# A helical minibinder on the strand face of ferrous iron transport protein A

The binder covered a patch of β-strands and adjoining loops on ferrous iron transport protein A from Labrys, a surface of mixed nonpolar and charged side chains. All structures and binding effects described here were predicted by computation, and none was measured in a laboratory.

Target sequence: MNNSPTNLPRGGNVVLTASAEAFADEVGIRAALVAANLPLECVVGDWVTVSGCDFAVIRRRWVLADDVASLEITLDHPAGRGLR

Starting binder, 64 residues: SVDEDMSDAEIKKIFLDWFKKQAKKYPGITKDKVKKLEEMIKNGDSPNDIFEYMAEVVEEAKAQ

Each variant made two edits to the incumbent, the best design up to that point, and was compared with it.

## The hydrophobic strand face

Phe15Leu in helix 1, with Glu59Thr in helix 3, was predicted to be very harmful. The binder's Phe15 had rested against target Trp62 and Leu64, whereas Glu59 only grazed target Asp67. The variant could not be placed reliably on the target, and the starting design remained the incumbent. Leucine is hydrophobic too, but may have covered this patch less well than a flat ring.

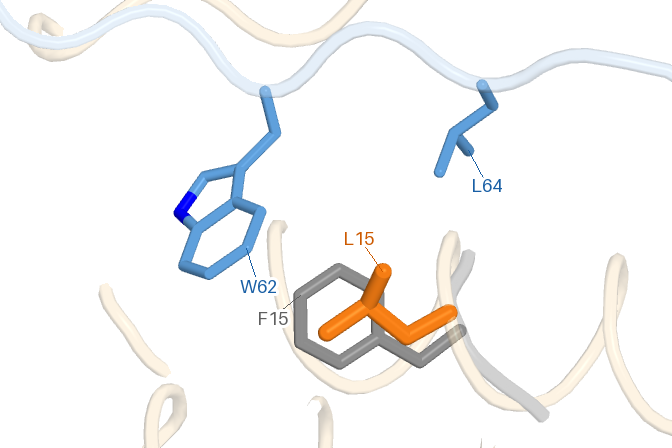
Phe15Leu beside target Trp62 and Leu64, with the old side chain in gray, the new one in orange and target residues in blue. The close-ups each come from a single predicted structure, whose polar contacts are dashed; only those that persist from model to model count as bonds in the text.

Pairing Ile14Phe with Phe15Val in helix 1 was predicted to be harmful. Binder Ile14 had made only marginal contact with target Leu64, and the variant had no dependable binding mode. A ring added at position 14 apparently could not replace the one removed from 15, perhaps because consecutive helical residues point in different directions.

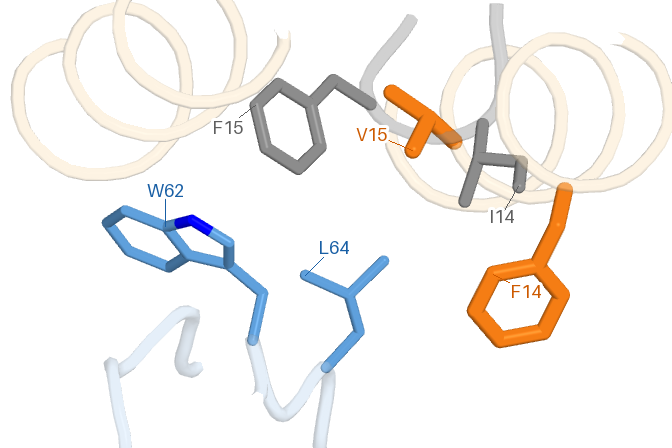
Phe15Val and Ile14Phe near target Trp62 and Leu64.

The prediction for Phe15Val with Ala55Pro was also harmful. Binder Ala55, in helix 3, had lain against target Pro9. No convincing complex emerged. Proline lacks the amide hydrogen that a helix uses, so distortion of helix 3 may have added to the loss of the ring.

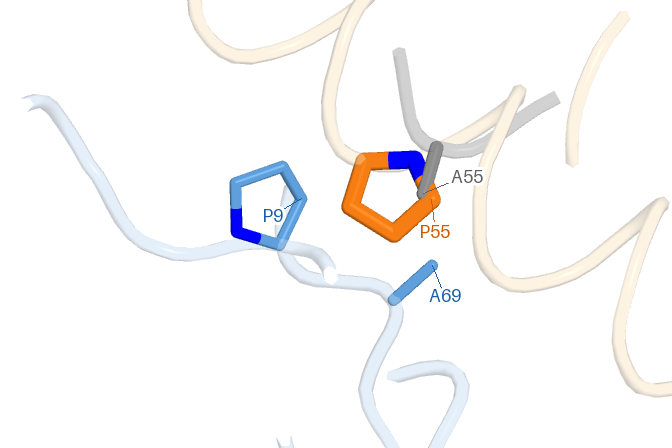
Ala55Pro with target Pro9 and Ala69.

Asn48Lys and Phe51His, both in helix 3, were together predicted to be severely harmful. Binder Asn48 had hydrogen-bonded to the target's Arg60 and Leu40 backbone, while Phe51 sat among target Pro9, Leu40, Trp62, Ala69 and Ser70. The variant's position was uncertain, but lysine could have been repelled by Arg60, and histidine may have been too polar for that largely nonpolar site.

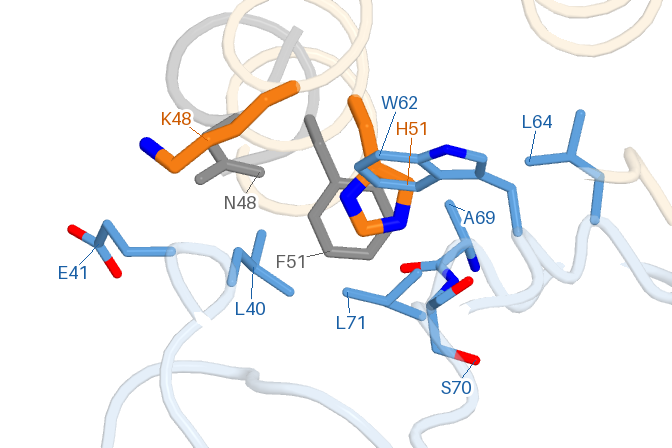
Phe51His and Asn48Lys among target residues including Leu40, Trp62, Ala69 and Ser70.

A variant with Phe51Ile and Glu56Leu in helix 3 was predicted to be harmful. Binder Ile51 still met target Trp62, Ala69 and Ser70 but no longer reached Pro9 or Leu40. Glu56 had touched target Leu8, whereas Leu56 found no lasting partner. Both edits reduced the surface covered, so either could have contributed.

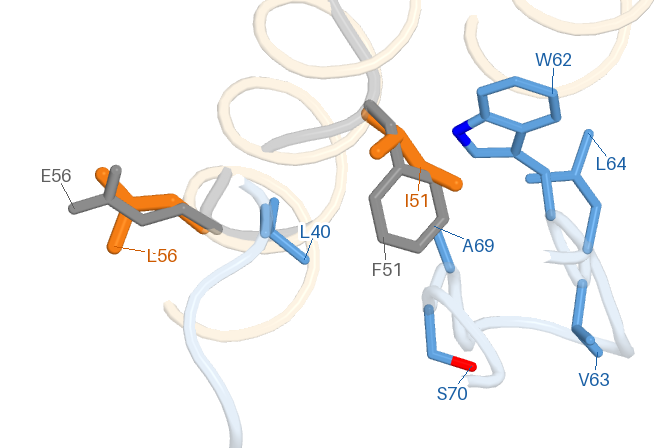
Phe51Ile and Glu56Leu near target Leu40, Trp62, Ala69 and Ser70, with the old binder superimposed on the new pose.

Phe15Ile combined with Val58Ala in helix 3 was predicted to be very harmful. The edits removed the ring over target Trp62 and Leu64 and shortened a side chain that had brushed target Asp67. No trustworthy bound structure remained to show what the replacements did.

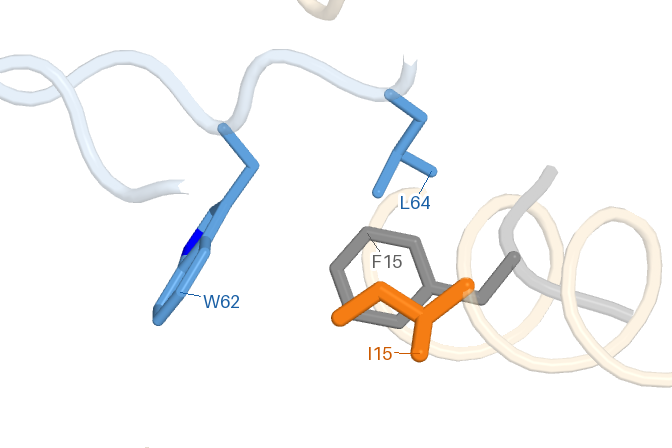
Phe15Ile beside target Trp62 and Leu64.

With Ile14Val as its partner, Phe15Ile was predicted to be harmful. Both side chains near target Leu64 became smaller, and the complex was again poorly defined. The penalty was less severe than in the preceding variant, suggesting that alongside Ile15, trimming binder position 14 cost less than trimming position 58.

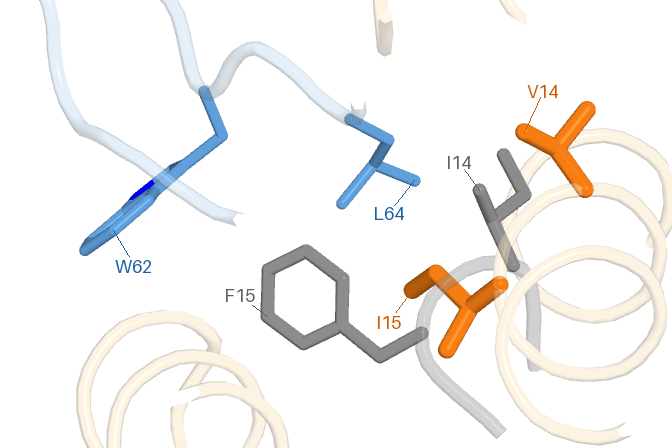
Phe15Ile and Ile14Val with target Trp62 and Leu64.

Phe51Ala plus Met54Phe, about a turn apart in helix 3, was predicted to be highly harmful. Binder Met54 had only skimmed target Leu64 and Ala69. The variant found no clear placement, which suggested that a ring at 54 could not fill the space vacated against target Leu40 and Trp62. The starting design was still the incumbent.

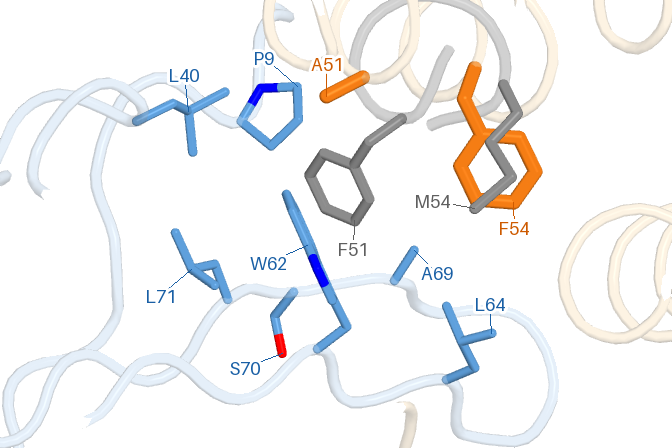
Phe51Ala and Met54Phe, overlaid on the earlier design's pose, near target Leu40, Trp62, Leu64 and Ala69.

## The rim around the strand face

Glu4Asp in the N-terminal loop, with Gln22Asn in helix 1, was predicted to be helpful, and this variant became the incumbent. Each edit shortened a side chain by one methylene while keeping its functional group. Binder Asp4 settled against target Arg60, which Glu4 had hardly reached. Asn22 preserved the hydrogen bond to the target's Asp66 backbone and the contact with Asp67, and binder Val58 now also rested on Asp67. The shorter side chains may have allowed a closer fit, though their contributions could not be separated.

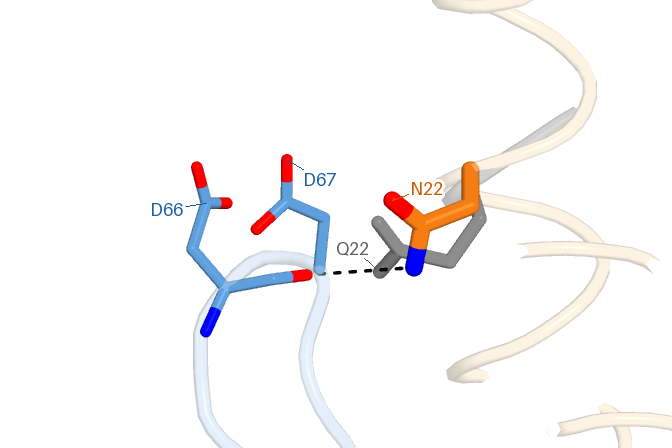
Gln22Asn beside target Asp66 and Asp67.

Adding Glu38Lys in helix 2 and Pro47Asn in helix 3 was predicted to be helpful, and both were carried forward. Binder position 38 had no persistent target contact before or after. Asn47 lay against target Trp62, which Pro47 had only brushed, and binder Asp4 gained packing and a hydrogen bond with the same tryptophan. Fuller coverage of Trp62 was a plausible explanation, although an indirect effect of the charge reversal could not be excluded.

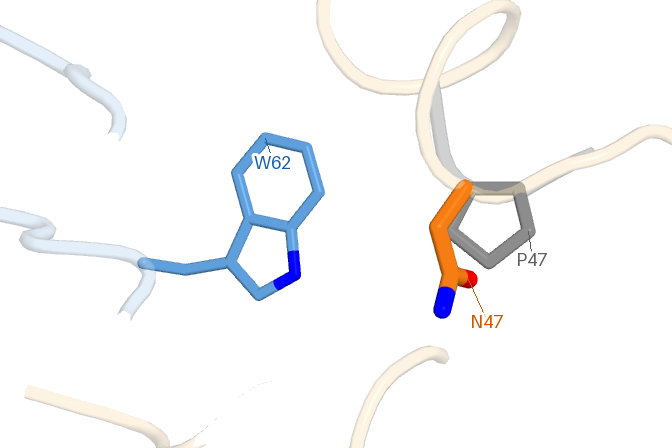
Pro47Asn beside target Trp62.

Met54Val with Glu56Thr, both in helix 3, was predicted to be helpful and gave the next incumbent. Binder Val54 lost methionine's faint contact with target Leu64, and position 56 had no stable contact in either design. The contacts did not explain this gain.

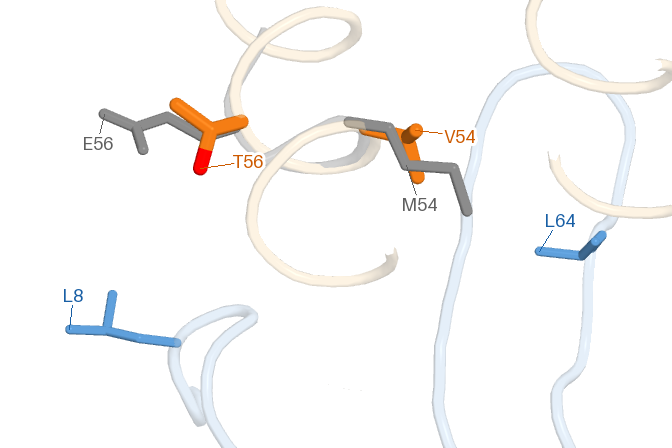
Glu56Thr and Met54Val with target Leu8 and Leu64.

## The backbone pairing and neighboring side chains

Val2Ala in the N-terminal loop, together with Phe15Tyr, was predicted to be severely harmful and was not kept. Binder Val2 had formed a backbone-to-backbone hydrogen bond with target Trp62, which alanine could in principle also make. Tyrosine's hydroxyl may have been poorly accommodated against target Trp62 and Leu64, but without a reliable model of the complex, neither edit could be singled out.

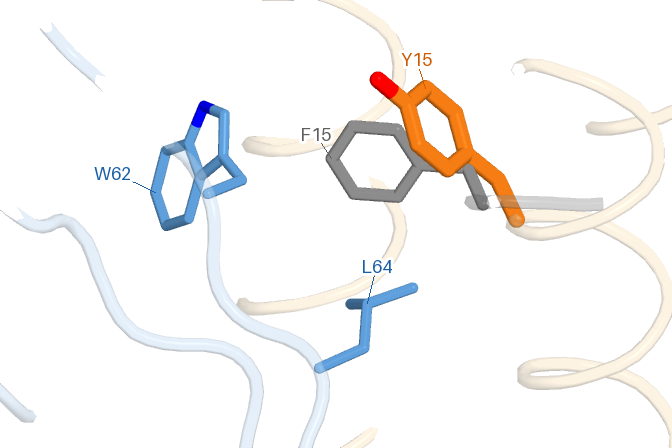
Phe15Tyr near target Trp62 and Leu64.

For Phe51Asp with Glu59Asn, the predicted effect was very harmful. Binder Glu59 had been at the fringe of target Asp67 and Val68, whereas Phe51 had nestled among target Leu40, Trp62, Ala69 and Ser70. No credible binding mode was found. Burying a carboxylate in place of a hydrophobic ring is costly and was the likelier cause.

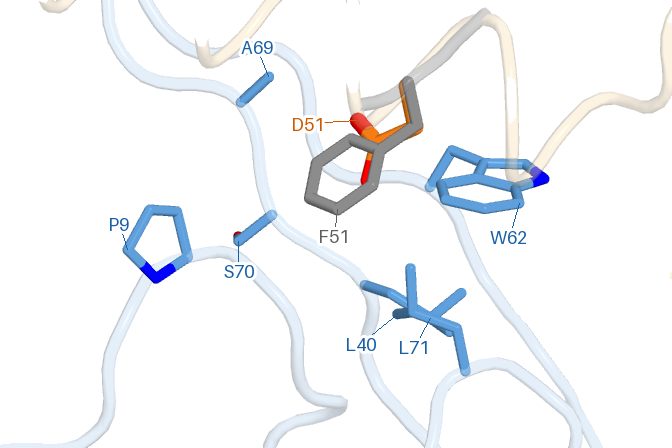
Phe51Asp, overlaid on the earlier design's pose, among target residues including Leu40, Trp62, Ala69 and Ser70.

Ser1Ala at the N-terminus and Val58Ile were jointly predicted to be harmful, leaving the incumbent in place. Binder Ser1 had touched target Arg61 and Val63, but Ala1 retained only Arg61. Ile58 still met target Asp67, so its added bulk brought no new partner. Either the lost Val63 contact or crowding at Asp67 might have been responsible.

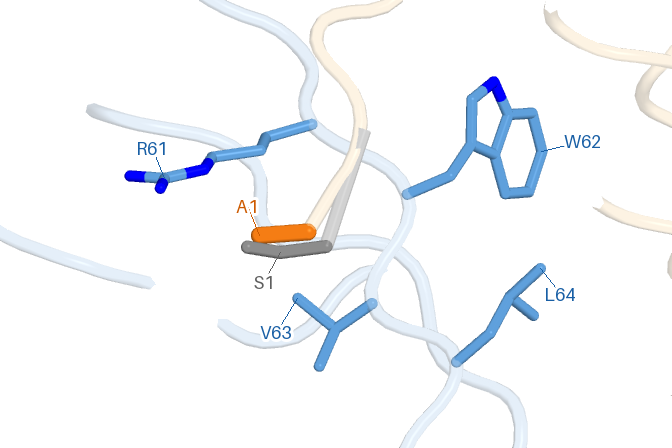
Ser1Ala alongside target Arg61, Trp62, Val63 and Leu64.

## The acidic loop

Glu59Ile with Lys62Ala, toward the end of helix 3, was predicted to be highly harmful. Binder Lys62 had lain along target Asp67, forming a salt bridge with its side chain and a hydrogen bond with its backbone. Ala62 scarcely reached that residue. Ile59 gained a contact with target Leu8, but this apparently did not offset the lost polar interactions.

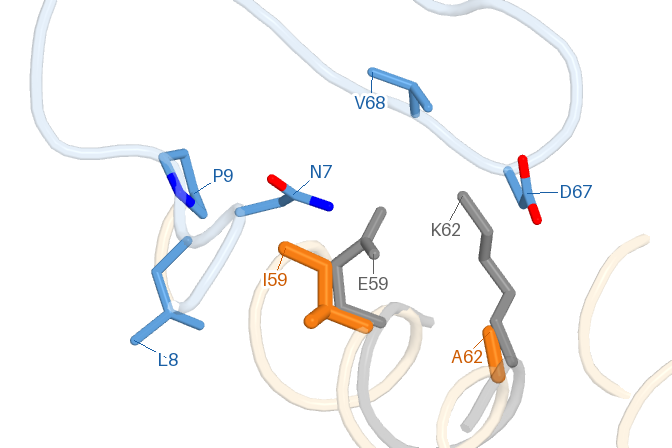
Lys62Ala and Glu59Ile with target Asn7, Leu8, Pro9, Asp67 and Val68.

Tyr26Leu, in the loop after helix 1, and Val58Arg made a variant predicted to be very harmful. Both original binder residues had contacted target Asp67, and Tyr26 had also hydrogen-bonded to it, which a leucine side chain cannot do. Arginine might seem a natural partner for aspartate, but may have been too large for valine's place. The bound arrangement was too uncertain to tell, and the incumbent stood.

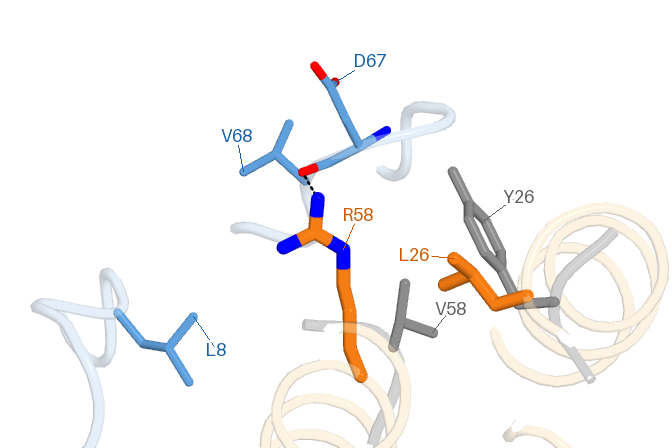
Val58Arg and Tyr26Leu near target Leu8, Asp67 and Val68.

## The strand face and target Arg60

Phe15Met combined with Asn48Asp was predicted to be severely harmful. Binder Met15 kept contact with target Trp62 but lost Leu64. Asp48 formed a salt bridge with target Arg60, yet gave up both the packing against target Leu40 and the hydrogen bond to its backbone, probably because aspartate lacks asparagine's amide donor. Elsewhere, binder Ser1 lost target Val63, and binder Asp4 lost its packing and backbone hydrogen bond with Arg60. The new salt bridge appeared insufficient to repay these losses.

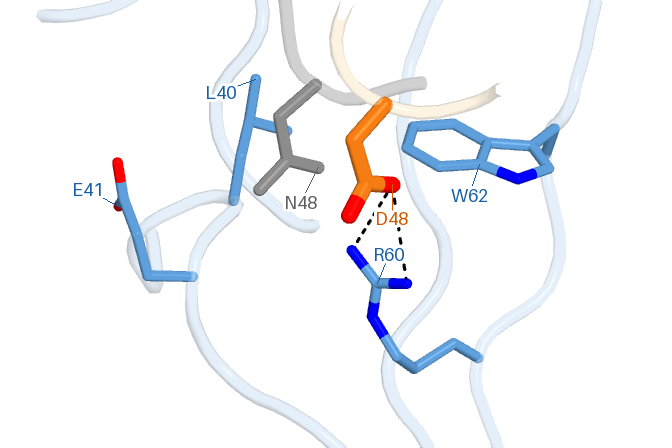
Asn48Asp with target Leu40, Glu41, Arg60 and Trp62.

## The whole interface

The best design was the incumbent carrying Glu4Asp, Gln22Asn, Glu38Lys, Pro47Asn, Met54Val and Glu56Thr. Together, these edits were predicted to be very helpful relative to the start, and the interface was modelled with confidence.

Final binder: SVDDDMSDAEIKKIFLDWFKKNAKKYPGITKDKVKKLKEMIKNGDSNNDIFEYVATVVEEAKAQ

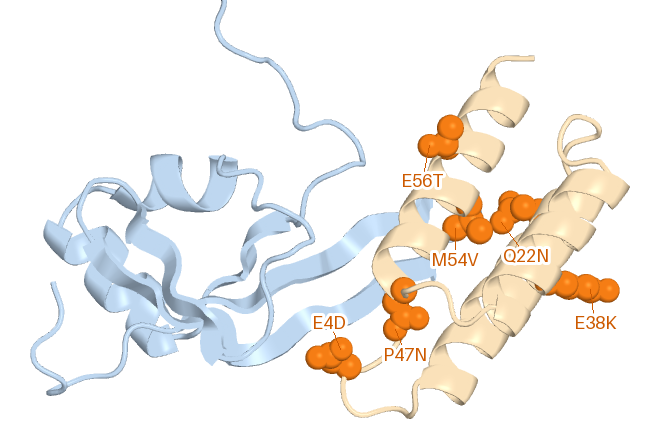
The final complex, with the target in pale blue, the binder in pale orange and side chains that differ from the start as orange spheres.

The predictions favored a binder that covered the target's nonpolar face with aromatic rings: Phe15 against target Trp62 and Leu64, and Phe51 against target Leu40, Trp62, Ala69 and Ser70. Every variant that replaced either phenylalanine fared worse, although each also carried a second edit. Binder Trp18, which was never varied, spanned target Leu64, Asp67, Val68 and Ala69 and hydrogen-bonded to the nearby backbone.

At the target's acidic loop, the favored design surrounded Asp67 with a positive charge from Lys62, a hydrogen bond from Tyr26 and a compact Val58. Target Asp66 received a backbone hydrogen bond from binder Asn22 and a salt bridge from Lys25. Across the site, the predictions favored neutral amides at binder positions 47 and 48, and an N-terminus running along the target strand, with Ser1 in contact and Val2 and Asp4 making backbone hydrogen bonds.

The computed gains came from edits around the rim or away from the interface. The predictions argued against shrinking, relocating or adding polarity to the phenylalanine rings, and against giving up the polar contacts of binder Tyr26, Asn48 or Lys62, even where a new charge or hydrophobic contact was offered in return.